# Side-chain replacements in a minibinder against a Hippea methyltransferase

The target was the methylated-DNA/protein-cysteine methyltransferase from Hippea.

Target sequence: MSSKFFIDTPFDRFLVFDLNNGRIDRIFFSCQLEGQPLHGNLKRCVEYIFDSGDFSCFDYRLLNNSLISQKARMLQGFLISTKTGQTFSYSDVADKVFGSKNYARAVASMLRANPFVFFVACHRVLAKNGIGGYSAGVELKRKILKWEALKGDDYV

Starting minibinder sequence: DQELAERLRAFAEFIKEMGFSPSFAQVLADLARQNPAFLKAMSDEDDAEFRRLLRQYLRDRGLEDEFAGEFDHLFGFSA

This is the structural model for those sequences.
């Protein structure tokens, strides 16, 4: 049985974790309270991330990848390896992950379907001519990137 | 030849990830095979040229209204 847990963010949104049998099925932003307040070690880790910009406390093995494609899992692995304050173009990511810039639009499609926003950091991937898209809205993406730029300057 | 094959493989992956109807996916596949400029615009992320070539292809075949929703979805990632 799945349950939703929320936490307030510095972005004027709640972050919601959809938990099922000790695994995370989805992470998404919401304007509304959904489920119960986040608690325990996950709450402490998320609060530490908001304070420091350091994602290293998060256990990515909690993510339930059973419903995403092998190529989407490869893209996820790359994004997890990126650091707060880094940014990449879609074609840079395509080249690094799939060995060819020709995959840039496929990358964009996979990022659109990202079930674990913020932690699988699709917000770090930008269009050639601007900020690009974001599943939770461009204004939120801009806020997250601004926050990461500030934390990246404080974080060596 | 090898670059064309790689562009076609990347295009096929894009179509798969977008989840288009079989008929629209076939339109895109046919255009990509027929028109190297369309495939190149896809690979170069030239959205203006990509959009222009696809719209003209649909218009020439009287398909613009039939696929209007999927056409708009194709460019709606940033929304």
């Amino acid at each position: 049985m799945s349950s939703k847990f929320f936490i307030d963010t510095p972005f004027d949104r709640f972050l919601v974790f959809d938990l099922n049998n000790g695994r995370i099925d989805r992470i998404f932003f919401s304007c509304q309270l959904e489920g119960q307040p986040l608690h325990g070690n996950l709450k402490r880790c998320v609060e530490y991330i908001f304070d420091s910009g350091d994602f290293s406390c998060f256990d990515y093995r909690l993510l339930n990848n059973s419903l995403i494609s092998q190529k989407a899992r490869m893209l996820q692995g790359f994004l997890i390896s990126t650091k707060t304050g880094q940014t990449f173009s879609y074609s840079d990511v395509a080249d690094k992950v799939f060995g060819s810039k020709n995959y840039a639009r496929a990358v964009a499609s996979m990022l659109r379907a990202n079930p674990f926003v913020f932690f699988v950091a699709c917000h770090r991937v930008l269009a050639k001519n601007g900020i690009g898209g974001y599943s939770a809205g461009v204004e939120l993406k801009r806020k997250i990137l601004k926050w990461e730029a500030l934390k990246g300057d404080d974080y060596v | 030849d090898q670059e064309l094959a790689e562009r076609l493989r990347a295009f096929a992956e894009f179509i798969k990830e977008m989840g288009f109807s079989p008929s629209f996916a076939q339109v895109l596949a046919d255009l990509a095979r027929q028109n190297p400029a369309f495939l190149k615009a896809m690979s170069d992320e030239d959205d203006a040229e990509f959009r222009r070539l696809l719209r003209q292809y649909l218009r020439d075949r009287g398909l613009e209204d039939e696929f209007a929703g999927e056409f708009d979805h194709l460019f709606g990632f940033s929304a």

All structures described here, and all gains, losses and ties in binding, were computed rather than measured.

## Mutant 1: E6D, F14I, E45W

Binder E6 touched target S100 and hydrogen-bonded to target Y103, F14 lay against target R105 and A106, and loop residue E45 met target A104. The predicted binding call for E6D, F14I and E45W was a loss. No reliable complex emerged, and the three effects could not be separated.

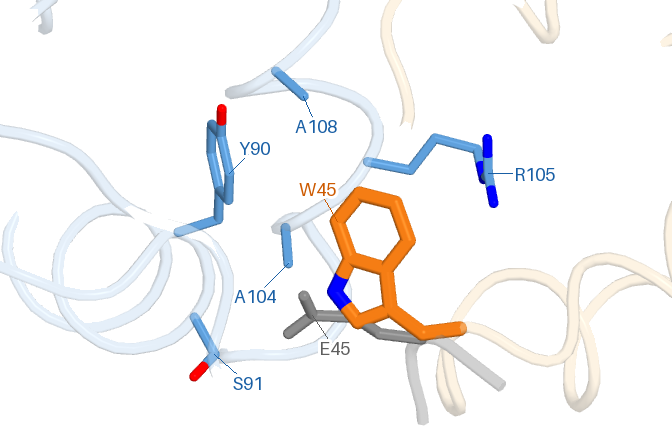
E45W, with the old side chain gray, the new one orange, and target Y90, S91, A104, R105 and A108 blue. The close-ups each come from a single predicted structure, whose polar contacts are dashed; the discussion ignores those that don't recur across predictions.

## Mutant 2: S43A, Y57F, F71G

In binder helix 3, S43 hydrogen-bonded to target N102, while binder Y57 and F71 (helices 4 and 5) had no steady target contact. When S43A, Y57F and F71G were applied, predicted binding went down. The binder's placement was uncertain. Removing the serine hydroxyl may have mattered, or glycine may have loosened helix 5.

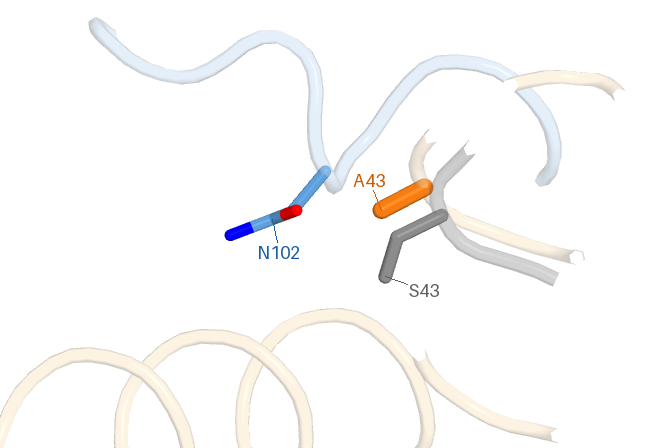
S43A beside target N102.

## Mutant 3: E45F, F50H

E45F changed the binder loop at target A104, and F50H changed a helix 4 ring resting on target R105. Relative to the best design so far, modelled affinity was lowered. No dependable contacts were obtained. Histidine might cover arginine less well, but the loop replacement could equally have been responsible.

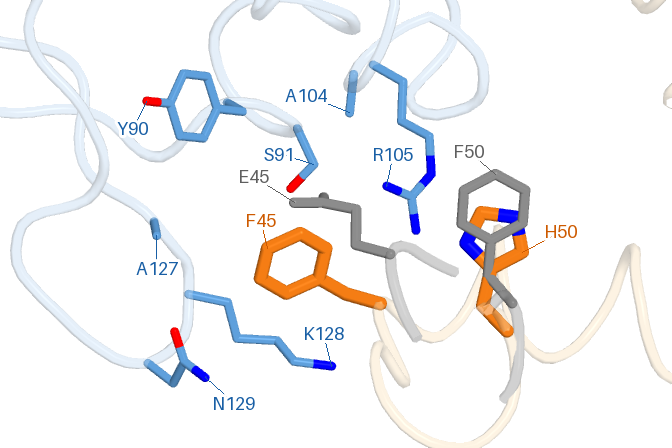
E45F and F50H laid onto the earlier design's pose, near target Y90, S91, A104, R105 and K128.

## Mutant 4: L74P

Binder loop residue L74 had no lasting contact with the target. The computed call for L74P was essentially no change. The bound arrangement was unresolved, though the loop seemed to tolerate proline's restricted backbone. The starting design was retained.

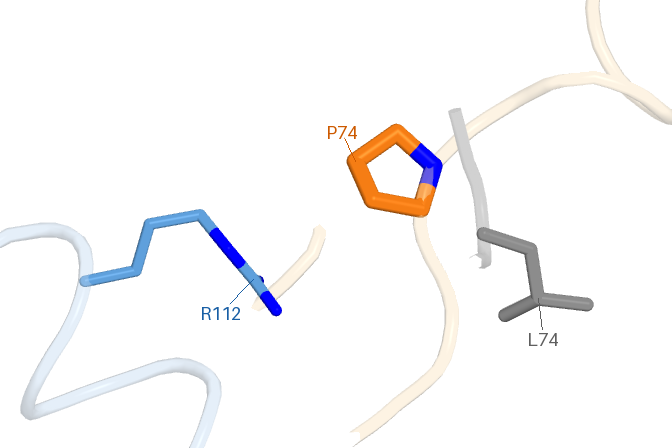
L74P beside target R112.

## Mutant 5: E3K, A10L

In binder helix 1, E3 hydrogen-bonded to target N102, and A10 sat against target N102 and Y103. With E3K and A10L applied, expected binding fell. The mutant could not be placed reliably. Leucine may have crowded a space suited to a methyl group, and lysine cannot accept hydrogen bonds as glutamate does.

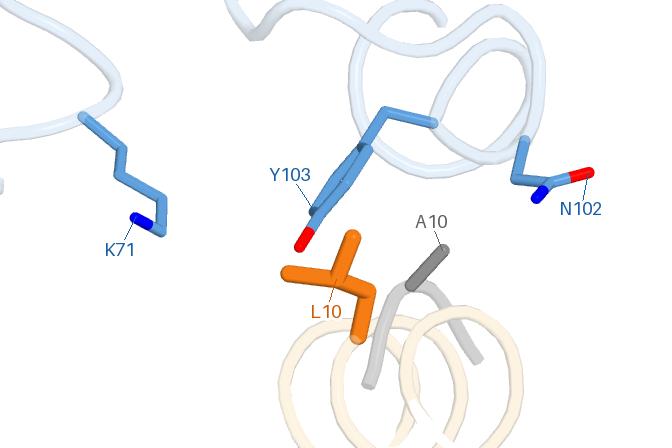
A10L laid onto the earlier design's pose, with target K71, N102 and Y103.

## Mutant 6: E17L

E17L replaced a binder helix 1 glutamate that leaned on target M110. Predicted affinity was lower than for the best design so far. Leucine's contacts remained uncertain. Although it would ordinarily suit a methionine neighbour, the result suggested that this position also benefited from a polar tip.

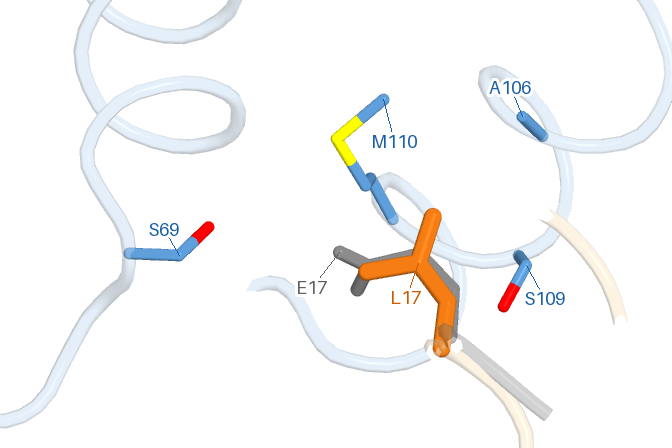
E17L among target S69, A106, S109 and M110.

## Mutant 7: F14I

Binder F14 reached from helix 1 to target R105 and A106. The modelled call for F14I alone was a loss. No trustworthy geometry resulted. A flat aromatic ring can lie along an arginine side chain, and the shorter, branched isoleucine probably covered that surface poorly.

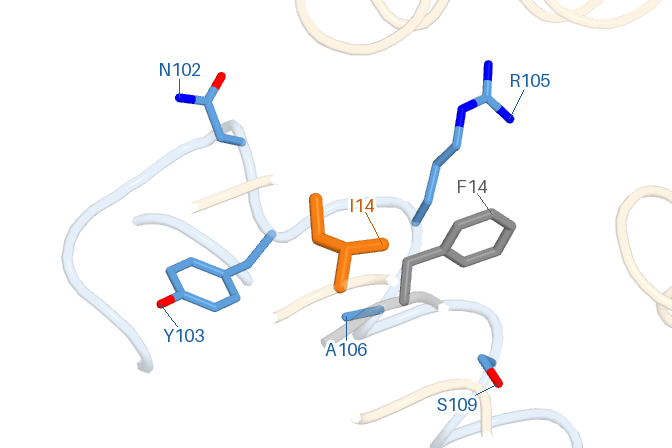
F14I facing target N102, Y103, R105, A106 and S109.

## Mutant 8: E6D

Binder E6, in helix 1, contacted target S100 and hydrogen-bonded to target Y103. When E6D was applied alone, predicted binding went up. D6 hydrogen-bonded to target S100 and N102 instead, so the shorter side chain apparently put the same charge in a better place. E6D was carried forward; its benefit had presumably been masked in mutant 1.

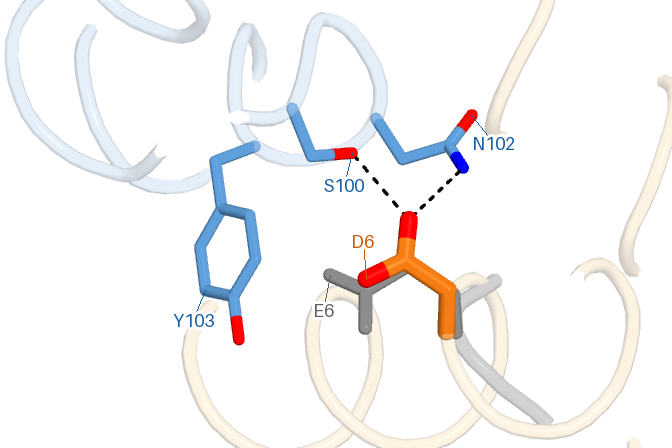
E6D with target S100, N102 and Y103.

## Mutant 9: M42Q, F71A, F75M

M42Q, F71A and F75M came together. Binder M42, in helix 3, met target R105 through packing and a backbone hydrogen bond, whereas binder F71 (helix 5) and F75 (loop) lacked steady target contacts. Relative to the best design so far, computed affinity was raised.

Q42 kept the packing without the hydrogen bond, and A71 and M75 found no regular partner. In the binder's tail, S78 gained a backbone hydrogen bond to target R112, and A79 reached target Y90. A resettled tail may explain the gain, but no single replacement could be credited. All three were kept.

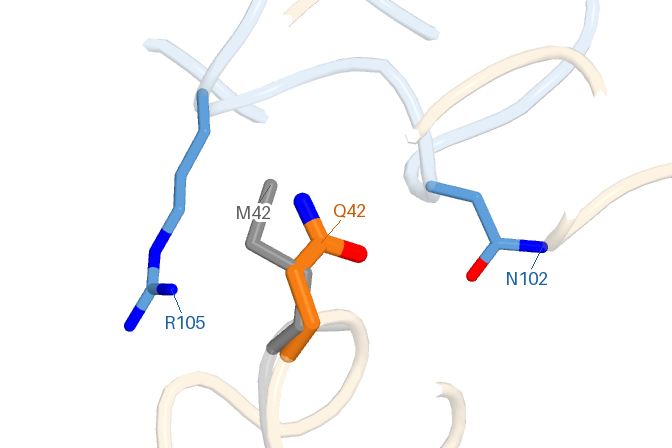
M42Q near target N102 and R105.

## Mutant 10: R7G, E13K

In binder helix 1, R7 grazed target N102, while E13 lay across target K71, Y103, A106 and M110. The predicted call for R7G with E13K was a large loss. The complex was poorly defined. Repulsion between the new lysine and target K71 was plausible, as was weakening of the helix by glycine.

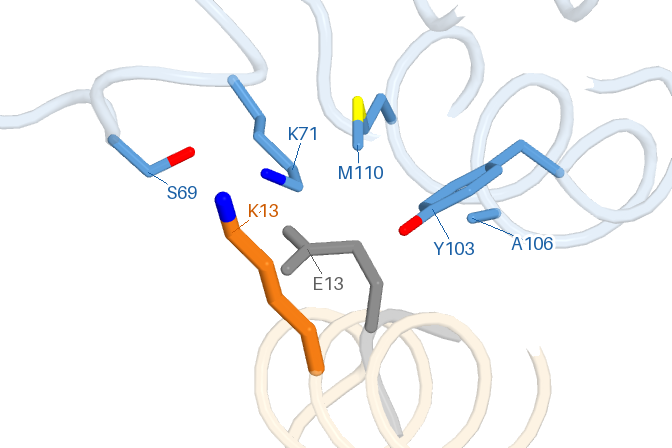
E13K laid onto the earlier design's pose, with target S69, K71, Y103, A106 and M110.

## Mutant 11: A10F

Binder A10 nestled against target N102 and Y103. With A10F applied, modelled binding dropped sharply. No convincing bound structure was found. The ring was probably too large for this close approach of helix 1, consistent with the loss when leucine occupied the position in mutant 5.

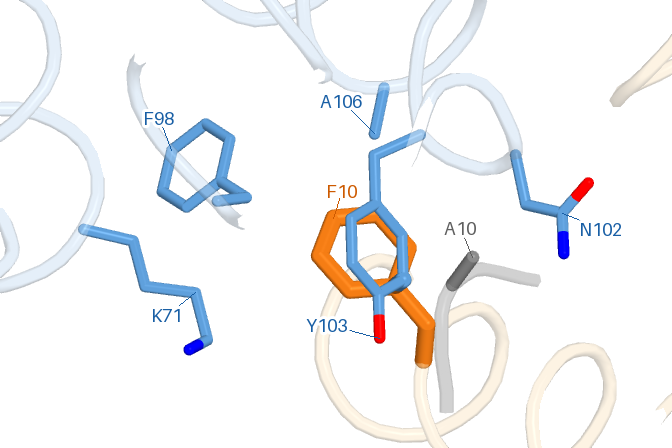
A10F among target K71, F98, N102, Y103 and A106.

## Mutant 12: Q2E, A29L

Q2E and A29L altered binder helices 1 and 2, at positions without persistent target contact. Predicted affinity was raised over the best design so far. Neither new residue engaged the target steadily, so contacts did not explain the gain. An effect on the fold was possible, since glutamate suits the start of a helix. Both replacements were carried forward.

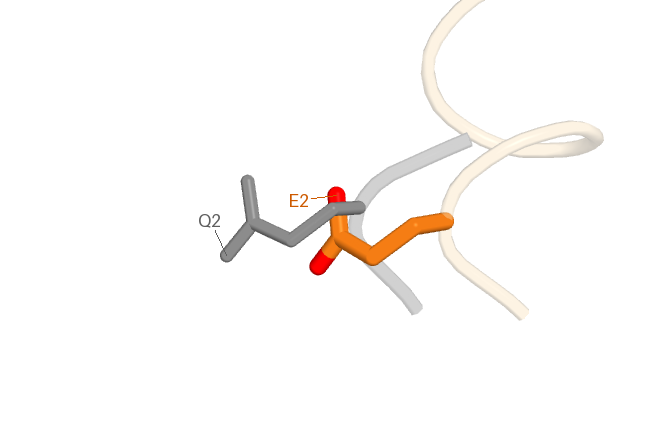
Q2E, with no target residue close enough to be drawn.

## Mutant 13: F14M

Binder F14 now rested on target R105, A106 and S109. The computed call for F14M was a large loss. M14 retained target R105 and A106 but lost S109. Binder E13 also lost target A106 and M110, and binder F77 lost target S109.

New packing of binder M18 on target S109 and a hydrogen bond from binder E45 to target S91 did not compensate. Together with F14I, this suggested that the ring's shape helped seat helix 1 and that hydrophobicity alone was insufficient.

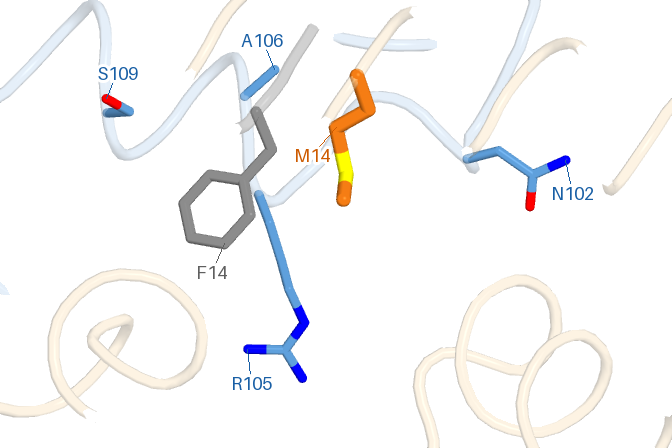
F14M facing target N102, R105, A106 and S109.

## Mutant 14: R7M

Binder R7 only brushed target N102. When R7M was applied, expected binding stayed roughly flat. Methionine made the same marginal contact, suggesting that the positive charge contributed little here. R7 was retained.

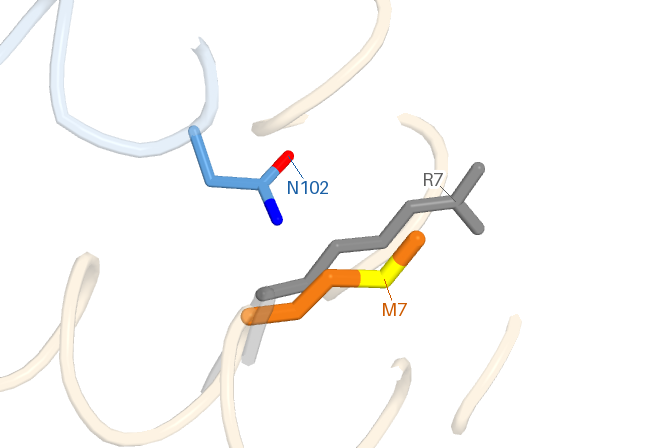
R7M beside target N102.

## Mutant 15: R9F, A10W, M18Q

R9F, A10W and M18Q all fell in binder helix 1. R9 skimmed target Y103, A10 fitted against target N102 and Y103, and M18 lightly met target S109. Relative to the best design so far, predicted affinity was greatly lowered. The new contacts could not be established. Crowding by tryptophan seemed likely given A10F, although it was not isolated.

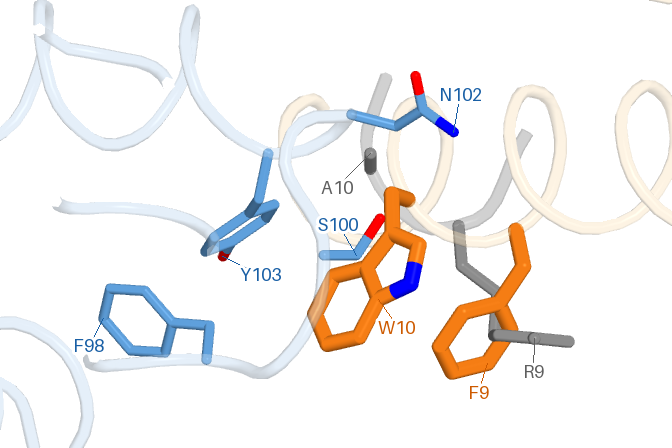
A10W and R9F near target F98, S100, N102 and Y103.

## Mutant 16: D6G, E13G, E45M

Binder D6 hydrogen-bonded to target S100 and N102, E13 spanned target K71, Y103, A106 and M110, and E45 just reached target A104 and R105. The modelled call for D6G, E13G and E45M was a large loss. The binding mode was unclear. Three carboxylates were gone, and the two glycines probably both stripped contacts and destabilized helix 1.

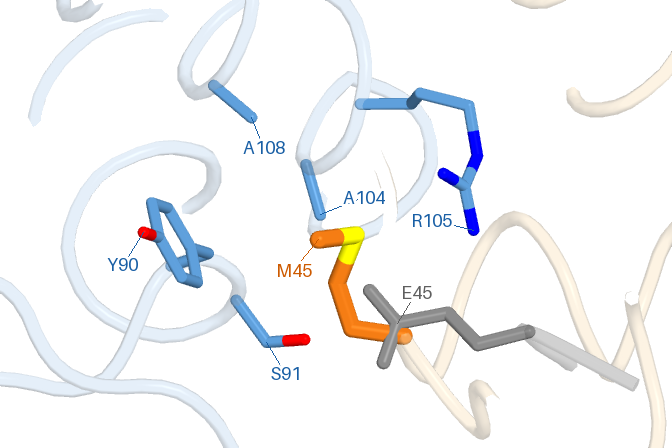
E45M near target Y90, S91, A104, R105 and A108.

## Mutant 17: R9G, H73R, L74P

Binder R9 made glancing contact with target Y103, while binder loop residues H73 and L74 had no steady target partners at this stage. With R9G, H73R and L74P applied, predicted binding rose. G9 remained marginal and R73 unengaged, but P74 lay against target R112 and formed a backbone hydrogen bond to it.

Elsewhere in the binder, R7 settled against target N102, E45 hydrogen-bonded to the backbone of target S91, and M75 made a backbone hydrogen bond to target R105. Binder F77 lost target S109 and R112, and binder S78 lost its bond to target R112. Proline may have organized the loop, but it had been about neutral alone, so any benefit probably depended on accompanying or earlier replacements. All three were kept.

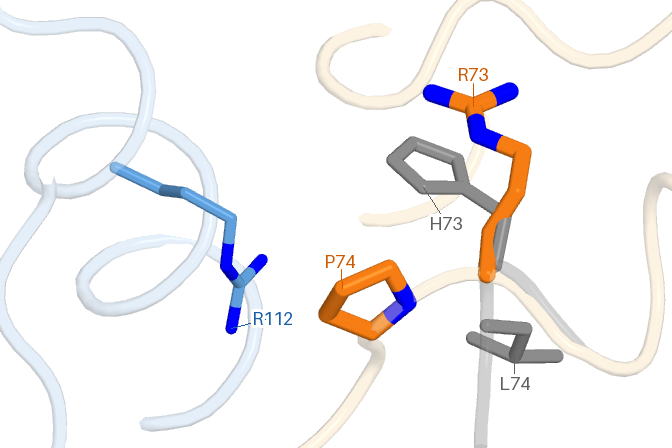
L74P and H73R beside target R112, with the old binder laid onto the new pose.

## Mutant 18: P74D, G76D

P74D and G76D changed two binder loop residues that made backbone hydrogen bonds to target R112, which the proline also lay against. Computed affinity was lowered relative to the best design so far. Those contacts survived, and D74 added a salt bridge to target R112, so contacts did not explain the loss. Altered backbone preferences or repulsion between the aspartates may have outweighed the new pairing.

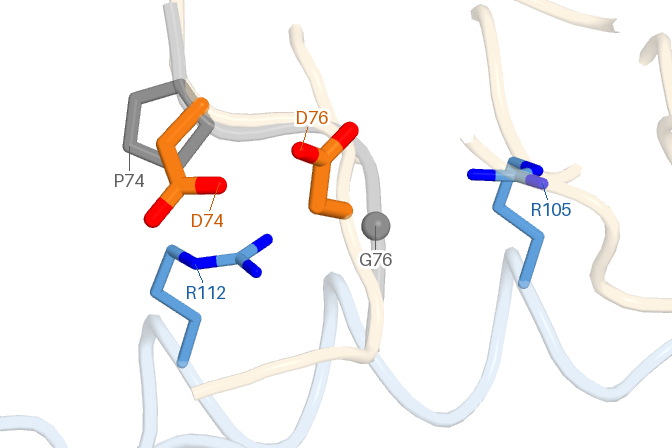
G76D and P74D with target R105 and R112.

## Mutant 19: E3N, A10M, E45S

Binder E3 hydrogen-bonded to target N102, A10 abutted target N102 and Y103, and E45 hydrogen-bonded to target S91 while touching target A104. The predicted call for E3N, A10M and E45S was a large loss. No reliable interface emerged. Bulk at binder position 10 was again a likely cause, though the two shortened polar residues may also have missed their partners.

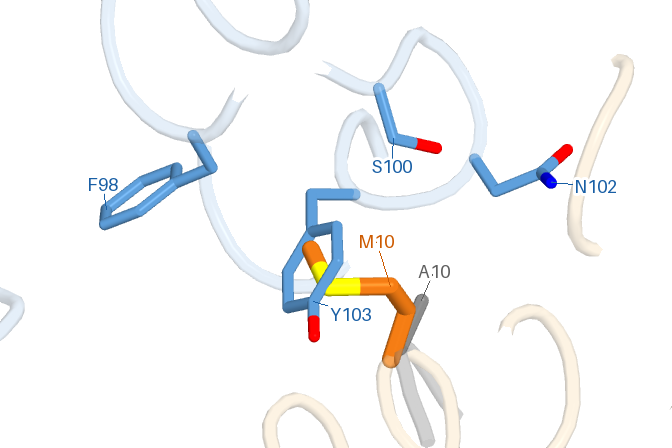
A10M laid onto the earlier design's pose, with target F98, S100, N102 and Y103.

## The resulting design

Mutant 17 was the best overall, carrying Q2E, E6D, R9G, A29L, M42Q, F71A, H73R, L74P and F75M. It was predicted to bind far better than the starting design, and its interface was modelled with confidence.

Final sequence: DEELADRLGAFAEFIKEMGFSPSFAQVLLDLARQNPAFLKAQSDEDDAEFRRLLRQYLRDRGLEDEFAGEADRPMGFSA

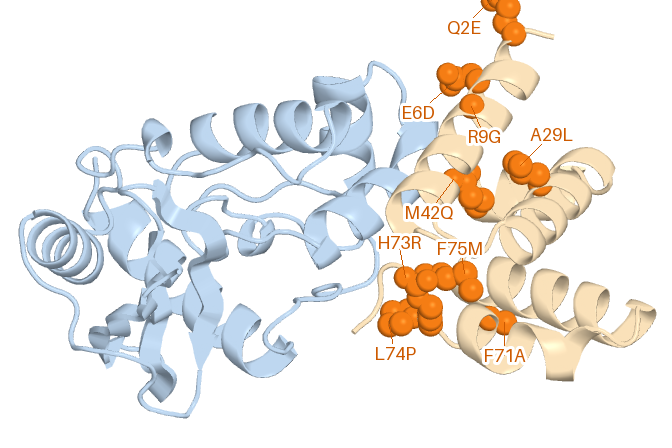
The whole final complex, with the target pale blue, the binder pale orange and side chains that differ from the start as orange spheres.

## What this target wants from a binder

Along binder helix 1, the predictions favored a short aspartate at position 6 for target S100 and N102, a small alanine at 10 against target N102 and Y103, and phenylalanine at 14 over target R105, A106 and S109. They preferred glutamate to leucine at 17, where it finally touched target M110 and hydrogen-bonded to target S69. Glutamate at 13, near target K71, also appeared useful, although it was only replaced in combination.

Target R105 was flanked by binder Q42, the F50 ring and a salt bridge from D47. Binder E3 and S43 supplied hydrogen bonds to target N102, as E45 did to target S91. The favored binder loop, with proline at 74 and glycine at 76, offered backbone hydrogen bonds to target R112 and R105, and placed binder F77 against target Y90, A104, R105 and A108. The individual contributions of these contacts were not established.

The predictions disfavored bulk at binder position 10, isoleucine or methionine at 14, leucine at 17, and paired aspartates at 74 and 76, even with an added salt bridge.